# Mutating a nanobody against a putative metal-binding protein

The target was a putative metal-binding protein from the Terrabacteria group, or possibly one domain of it. Its site spans a strand and loop leading into a cysteine-bearing helix, along with the end of another helix and the loop and strand that follow.

Target sequence: MQKTINVEGMMCVKCEGRVTKALNALEGVEVIKVSHEENVAVVEAADSVADQTLVDAVVNAGYAAAMA

Starting nanobody, 125 residues: EVQLLESGGGLVQPGGSLRLSCAASGRTSGIIGMGWFRQAPGKGREFVATIEWESGTTYYGDSVKGRFTISRDNSKNTAYLQMNSLRAEDTAVYYCAAYYDDPDSDDPDDAEMYWGQGTQVTVSS

In silico complex, binder last:
Amino acid sequence: MQKTINVEGMMCVKCEGRVTKALNALEGVEVIKVSHEENVAVVEAADSVADQTLVDAVVNAGYAAAMA
Amino acid sequence: EVQLLESGGGLVQPGGSLRLSCAASGRTSGIIGMGWFRQAPGKGREFVATIEWESGTTYYGDSVKGRFTISRDNSKNTAYLQMNSLRAEDTAVYYCAAYYDDPDSDDPDDAEMYWGQGTQVTVSS
Repeated sequence: MQKTINVEGMMCVKCEGRVTKALNALEGVEVIKVSHEENVAVVEAADSVADQTLVDAVVNAGYAAAMA
Repeated sequence: EVQLLESGGGLVQPGGSLRLSCAASGRTSGIIGMGWFRQAPGKGREFVATIEWESGTTYYGDSVKGRFTISRDNSKNTAYLQMNSLRAEDTAVYYCAAYYDDPDSDDPDDAEMYWGQGTQVTVSS
């Protein structure tokens, strides 16, 4: 199931890398796209993955997050 | 490497104000932004505010918009968080963060985040 996360505070391409790594580390989650210009992360997530788990991963990586 | 020195926390009554400071030292030329996160007991870490170092563009969490103001002084490598109209729900440990991009590295995995030790802010009558 594809989900979109609004992400703020990404300031460069390396910030995209940090968010991508954090989300890909979650079991059942695959990153489709992270863009600091669009302020989004798009993932494919298993139905068992809670929205809060996605948000928490991005926040723990150092960025603001909310489900779109 | 970058070290962060945090100051300014404490105990304050509801409606009061505090100002947090976070001074960066070490190889500060790689800093591209600074900010604060907070964590209350039994809760996950919450985004509070960030500021882009060169542009001065600011971002705020929804729970603090209109009450908190982040600023920086590039000459001192220091960010400030002015917290006004404090409420009991603002009680947390506030962690300063620095966003680092090594100017001598092409490696996209070299993006680093430096964290302070945390500063307790308690809002209680």

Numbering runs sequentially along each chain and follows no antibody scheme. Every structure and outcome here came from computational prediction, and none was measured in an assay.

At the outset, the nanobody's CDR1 and CDR2 lay near target Glu8, Met11 and Cys12. CDR3 reached target Met11, Lys14, Arg18, Gly62 and Tyr63, while framework Phe37, Arg45 and Phe47 covered the target's stretch from Val59 to Ala64. Mutations always refer to the nanobody.

## 1. Gly33Phe

Gly33 in CDR1 only grazed target Met11. The variant came out behind the starting design in the prediction and had no reliable pose. There may have been too little room for a ring where glycine sat.

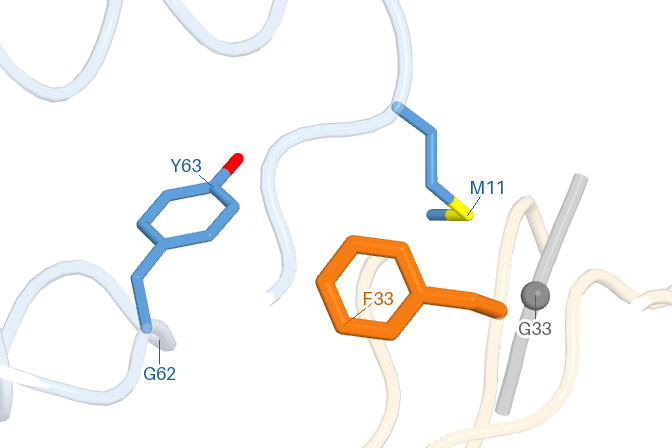
Gly33Phe near target Met11, Gly62 and Tyr63, with the old side chain gray, the new one orange and target residues blue. These views use one predicted model apiece and draw its polar contacts as dashes; some don't hold up in repeat predictions, and the text doesn't count them.

## 2. Asp109Tyr

Asp109 in CDR3 had no consistent contact with the target. The prediction put the variant about level with the starting design, which remained the running best. The tyrosine could not be placed with confidence, but losing an unengaged carboxylate apparently cost little.

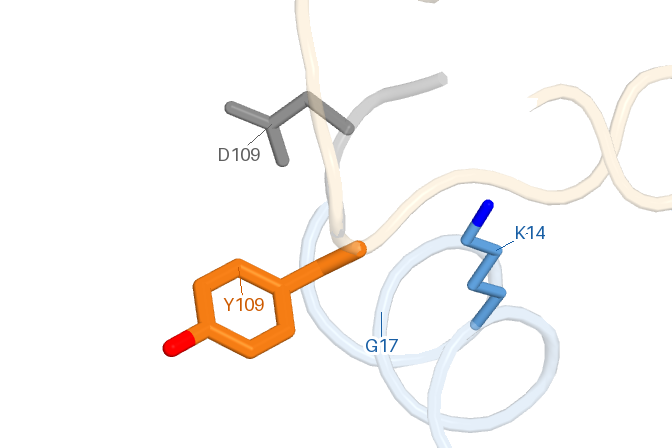
Asp109Tyr with target Lys14 and Gly17.

## 3. Thr50Asn

Thr50 in CDR2 lightly brushed target Gly9 and Met11. This variant came out ahead in the prediction and became the running best.

Asn50 hydrogen-bonded to the Gly9 backbone and packed against Met11. Its amide reaches farther than threonine's hydroxyl, which probably suited the exposed main chain of this loop. Elsewhere, CDR3 Asp107 and Asp110 gained salt bridges to target Lys21, and nanobody Ala111 formed a main-chain hydrogen bond with target Lys14.

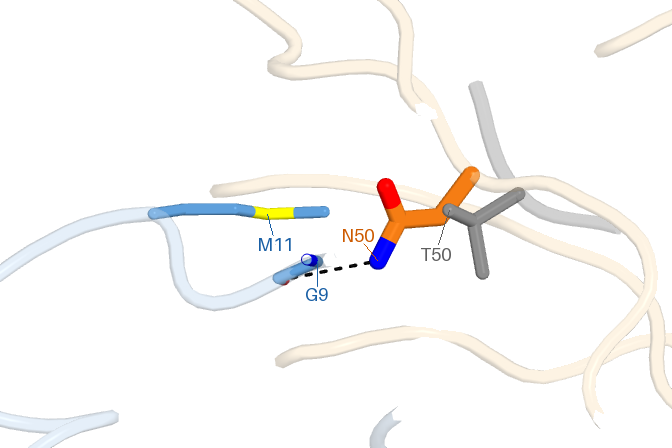
Thr50Asn beside target Gly9 and Met11.

## 4. Tyr59Glu + Asp109Glu

CDR2 Tyr59 now rested on target Gly9, while Asp109 skimmed target Val13, Lys14, Gly17 and Arg18. The pair fell far behind in the prediction, and no dependable pose emerged. A carboxylate at position 59 could have been repelled by target Glu8, although the two mutations were not separated.

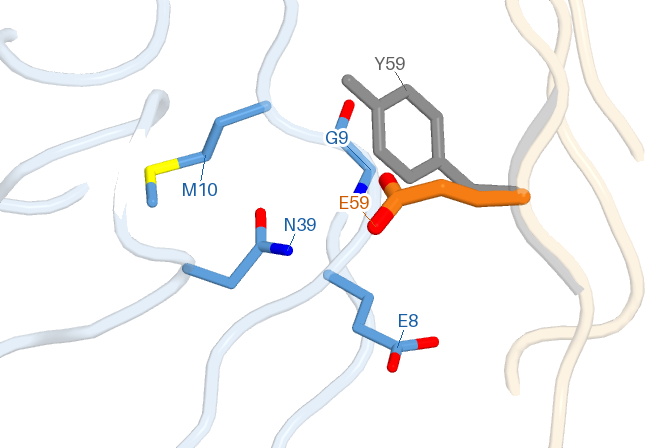
Tyr59Glu near target Glu8, Gly9 and Met10, with the variant laid onto the earlier design's pose.

## 5. Ile32Met

Ile32 in CDR1 made only glancing contact with target Met11 and Cys12. In the prediction, methionine left the variant far behind, without a trustworthy pose. Such light contacts do not explain the loss, though the branched isoleucine may have helped shape CDR1.

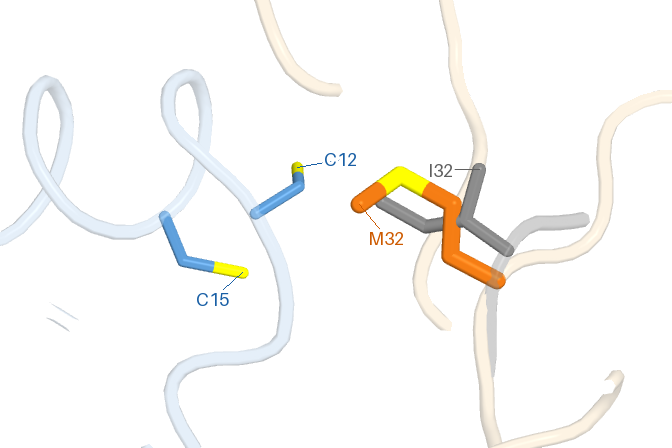
Ile32Met with target Cys12 and Cys15.

## 6. Tyr59Val + Met113Leu

Tyr59 lay against target Gly9, and CDR3 Met113 against target Arg18. Together the mutations came out ahead in the prediction, and both were carried forward.

The nanobody's new Val59 packed on target Glu8 and Gly9, while Leu113 kept the Arg18 contact. A compact valine may have fitted the strand's end better, and leucine can lie along arginine's aliphatic stem with less flexibility to lose than methionine. Either could have supplied the gain.

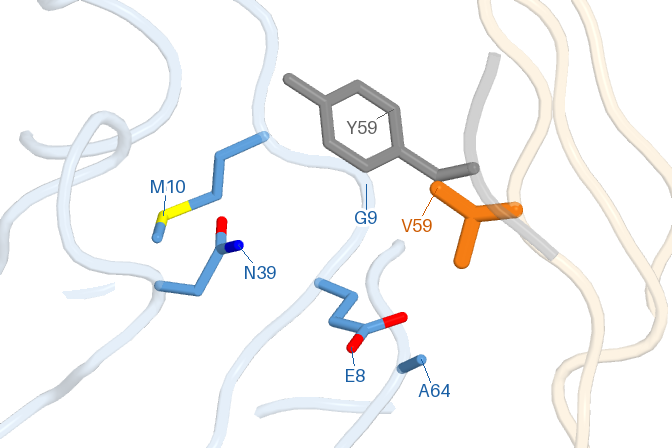
Tyr59Val near target Glu8, Gly9 and Ala64.

## 7. Pro108Val

Pro108 in CDR3 sat at the fringe of target Lys14. The prediction placed the valine variant ahead, making it the running best.

The backbone of Val108 hydrogen-bonded to Lys14, and neighboring Asp110 settled against target Gly17. Since the new bond involved the main chain, the benefit probably came from releasing proline's constraint on the loop.

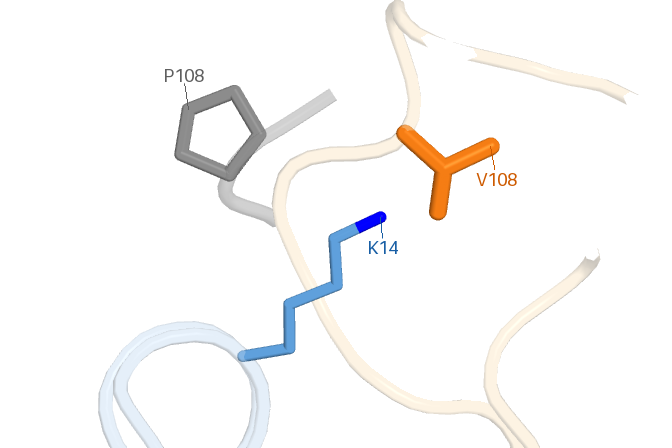
Pro108Val beside target Lys14, with the old binder laid onto the new pose.

## 8. Tyr99His + Asp110Asn

In CDR3, Tyr99 packed against target Met11, Gly62 and Tyr63 and hydrogen-bonded to the Gly62 backbone. Asp110 touched target Gly17 and Arg18 and formed a salt bridge with Lys21. The variant came out behind in the prediction.

His99 kept the tyrosine's contacts. Neutral Asn110 lay against Arg18 and Lys21, with nanobody Asp107 taking over the salt bridge. Despite added packing by Ile32 and Phe37, Asn50 lost its hold on target Gly9 and Met11. The smaller ring or the missing charge may have shifted the pose away from that loop.

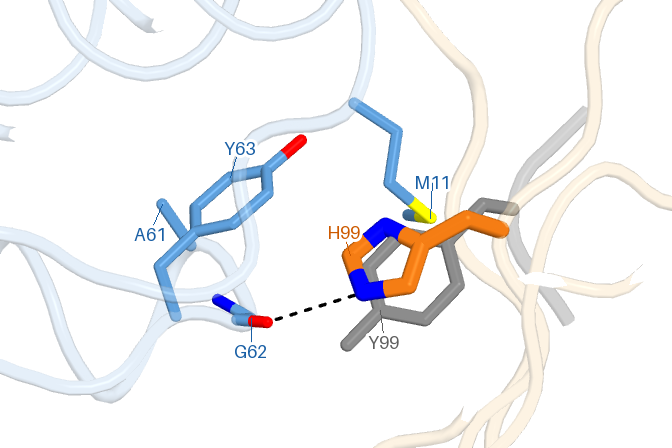
Tyr99His among target Met11, Gly62 and Tyr63.

## 9. Gly33Phe + Glu52Trp

Gly33 barely reached target Met11, against which CDR2 Glu52 packed. This combination landed far behind in the prediction and yielded no credible pose. Phe33 had already been unfavorable alone, and another large ring near the same methionine may have worsened the crowding.

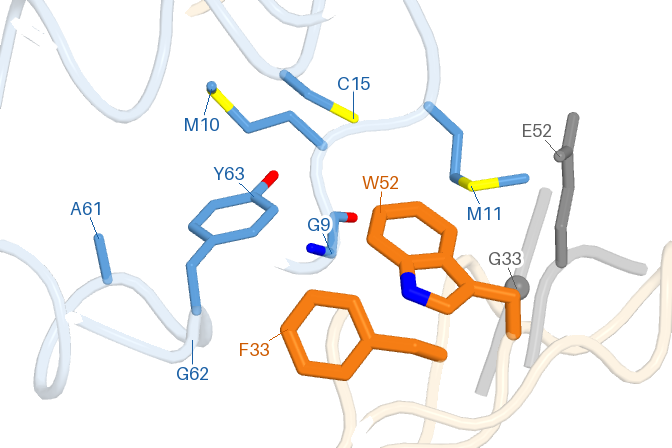
Glu52Trp and Gly33Phe around target Gly9, Met11 and Cys15.

## 10. Asn50His + Val59Phe

Asn50 bonded to the target's Gly9 backbone and touched Met11, while nanobody Val59 rested on Glu8 and Gly9. The prediction left the variant far behind.

His50 still packed on Gly9 and Met11 but made no hydrogen bond, and Phe59 only brushed Glu8. Nanobody Asp110 also left target Gly17 and Arg18. The rings probably fitted this corner poorly, though their separate effects were unknown.

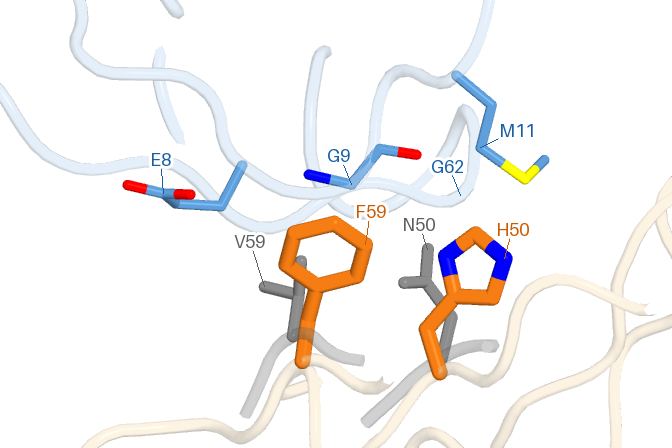
Asn50His and Val59Phe near target Glu8, Gly9 and Met11.

## 11. Tyr99Leu

Tyr99 spanned target Met11, Gly62 and Tyr63 and bonded to the Gly62 backbone. With leucine there, the design came out far behind in the prediction, and its pose was uncertain. Leucine has neither a flat ring nor a polar tip, so hydrophobicity alone seemed insufficient here.

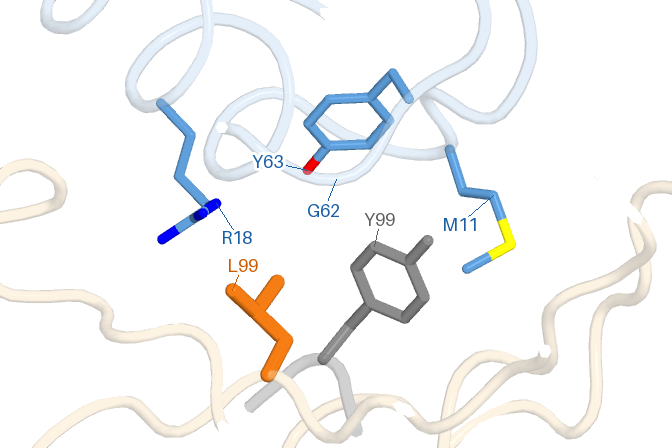
Tyr99Leu with target Met11, Arg18, Gly62 and Tyr63.

## 12. Glu112Arg + Leu113Phe

CDR3 Glu112 grazed target Arg18, and Leu113 packed against it. These mutations put the variant far behind in the prediction.

Arg112 found no steady partner. Phe113 touched both Arg18 and target Gly62, but Tyr99 lost its packing on Gly62 and framework Arg45 left target Val59. The ring may have intruded on Tyr99, and a positive charge near Arg18 may also have been unfavorable.

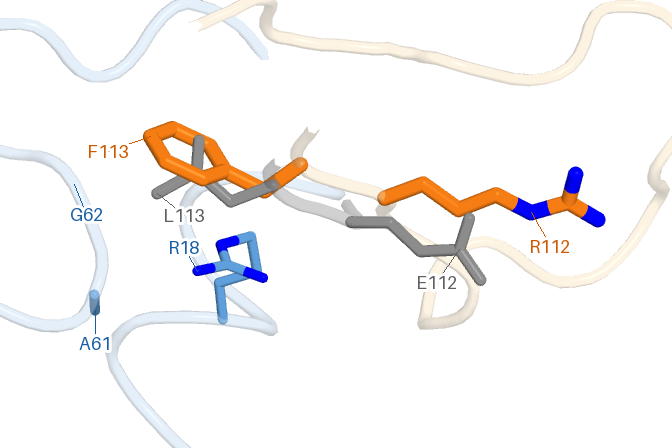
Leu113Phe and Glu112Arg near target Arg18, Ala61 and Gly62.

## 13. Ile51Ser + Tyr99Trp

CDR2 Ile51 had marginal contact with target Met11, while Tyr99 held Met11, Gly62 and Tyr63. The variant came out behind in the prediction.

Ser51 remained peripheral. Trp99 packed on Met11 and Tyr63 but lost Gly62 and its hydrogen bond, and framework Phe37 and Arg45 lifted off target Val59. The indole may have been too broad, or serine may have weakened the nanobody's own core.

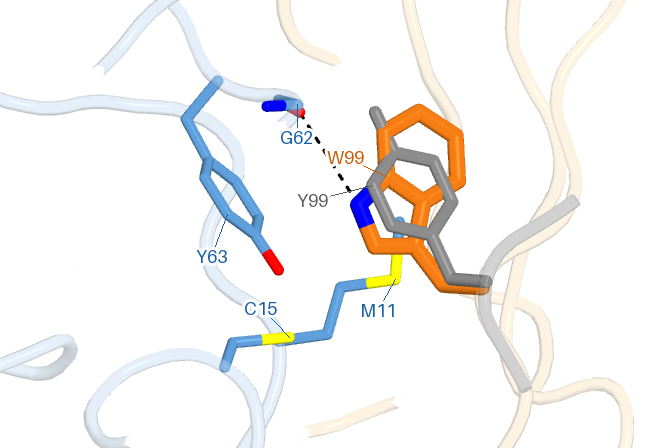
Tyr99Trp among target Met11, Cys15, Gly62 and Tyr63.

## 14. Glu52Asp + Ala111Leu

Glu52 lay on target Met11. CDR3 Ala111 packed on target Lys14, and its backbone hydrogen-bonded to Lys14 and Arg18. The pair came out ahead in the prediction and became the running best.

Asp52 retained Met11. Leu111 packed on Lys14 and reached target Cys15, keeping the bond to Arg18 but not that to Lys14, while Asp110 withdrew from target Gly17 and Arg18. Leucine plausibly filled space along the helix that alanine left empty, but the shorter acid may also have contributed.

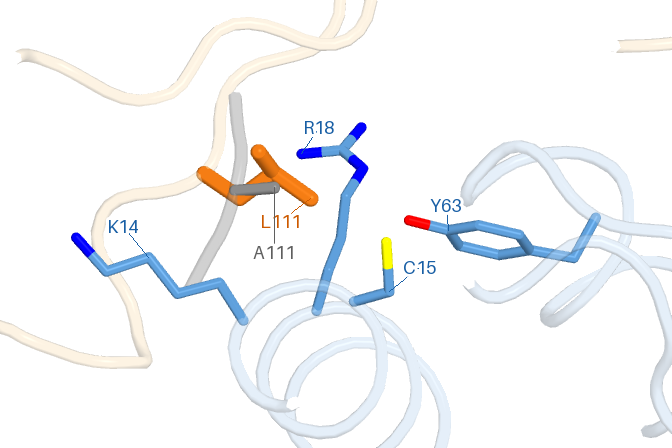
Ala111Leu beside target Lys14, Cys15, Arg18 and Tyr63.

## 15. Ile32Leu + Asp52Trp

Ile32 skimmed target Met11 and Cys12, and Asp52 packed on Met11. The prediction put this variant behind the running best.

Leu32 made no lasting contact. Trp52 packed on target Met11 and Cys15 and bonded to the Gly9 backbone, and nanobody Thr57 also reached Met11, but Tyr99 lost it. The new contacts may have come at Tyr99's expense, although changing Ile32 could equally have been responsible.

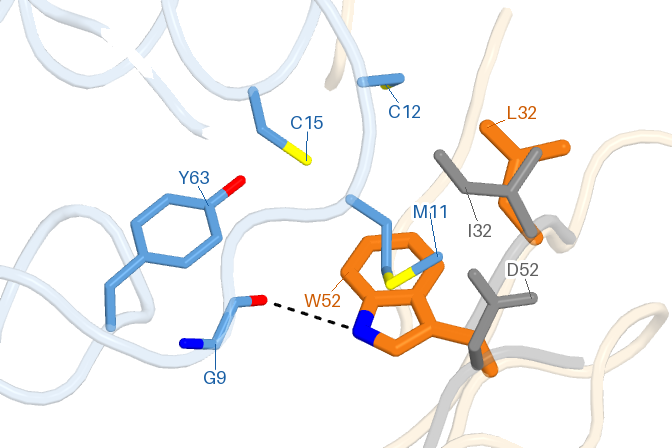
Asp52Trp and Ile32Leu around target Gly9, Met11, Cys12 and Cys15.

## 16. Asp109Tyr

In the current design, Asp109 just brushed target Gly17. The variant came out about even in the prediction and was not kept. Tyr109 packed on target Gly17 and Thr20, suggesting that extra contact at this edge added little.

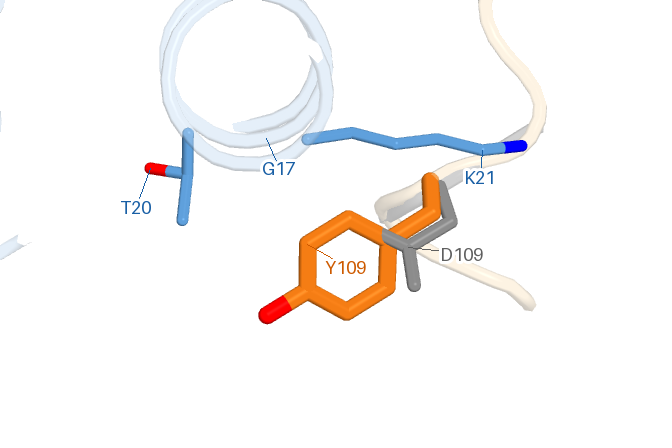
Asp109Tyr with target Gly17, Thr20 and Lys21.

## 17. Gly33Phe + Ile51Val

Gly33 and Ile51 each had only faint contact with target Met11. In the prediction, the variant dropped far behind.

Val51 stayed marginal, while Phe33 packed on target Met11, Cys12 and Cys15. Tyr99 again lost Met11, and Arg45 lost target Val59. Given its earlier showing alone, phenylalanine was the likelier cause, perhaps by wedging the partners out of register.

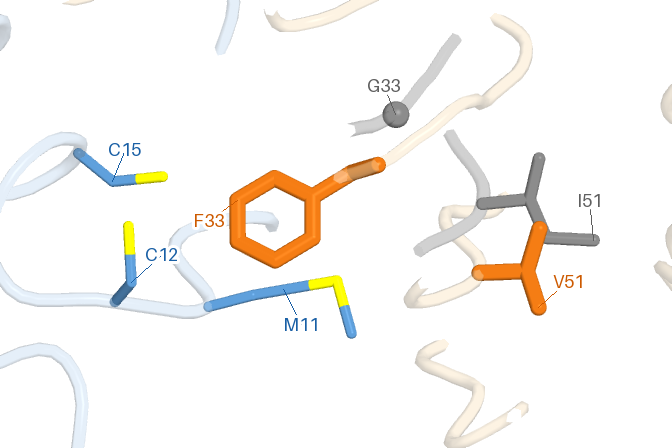
Gly33Phe and Ile51Val near target Met11, Cys12 and Cys15.

## 18. Val108Pro + Asp109Tyr

Val108 now only grazed target Val13 and Lys14, and Asp109 grazed Gly17. This variant came out behind in the prediction.

Pro108 hardly touched Lys14, while Tyr109 packed on Val13 and Lys14. Because Asp109Tyr alone had been neutral in this background, the restored proline probably caused the loss by constraining the loop again.

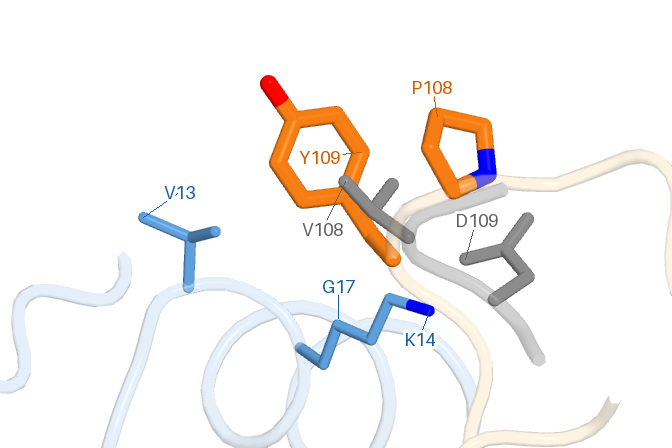
Asp109Tyr and Val108Pro beside target Val13, Lys14 and Gly17.

## The best design and what the target favors

The overall best was variant 14, carrying Thr50Asn + Glu52Asp + Tyr59Val + Pro108Val + Ala111Leu + Met113Leu. It came out far ahead of the starting design in the prediction, with a moderately confident interface.

Final sequence: EVQLLESGGGLVQPGGSLRLSCAASGRTSGIIGMGWFRQAPGKGREFVANIDWESGTTVYGDSVKGRFTISRDNSKNTAYLQMNSLRAEDTAVYYCAAYYDDPDSDDVDDLELYWGQGTQVTVSS

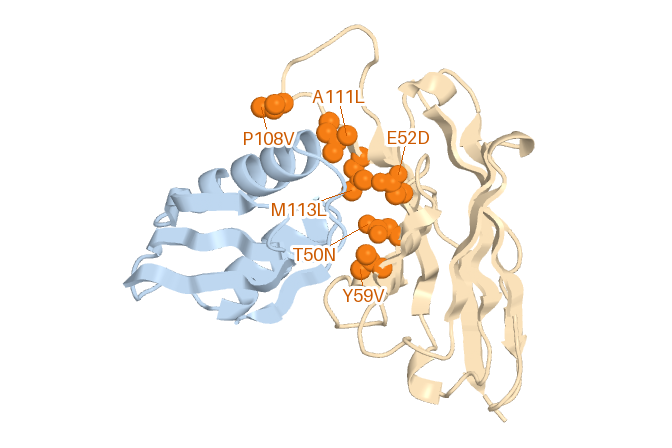
The whole final complex, with the target pale blue, the nanobody pale orange and side chains that differ from the start as orange spheres.

The predictions favored a tyrosine at nanobody position 99, lying across target Met11 and Tyr63 and bonding to the Gly62 backbone. Framework Phe37, Arg45 and Phe47, never mutated, covered the adjoining surface. Along the target's Glu8 to Met11 segment, they favored compact CDR2 residues: asparagine at 50 to bond to Gly9, aspartate at 52 and valine at 59. Against the helix bearing Lys14, Cys15 and Arg18, the best design used leucines at 111 and 113, a salt bridge from Asp101 to Lys14, and valine in place of proline at 108. The choices at 52, 59, 111 and 113 gained only in pairs.

The predictions disfavored phenylalanine at 33 and replacing Ile32 or Tyr99. Variants with new rings at 50, 52, 59 or 113, glutamate at 59 or arginine at 112 also fell behind, though always alongside another mutation. Tyrosine at 109 made little difference. Added bulk around target Met11 was best avoided, since its new contacts tended to come with the loss of Tyr99's.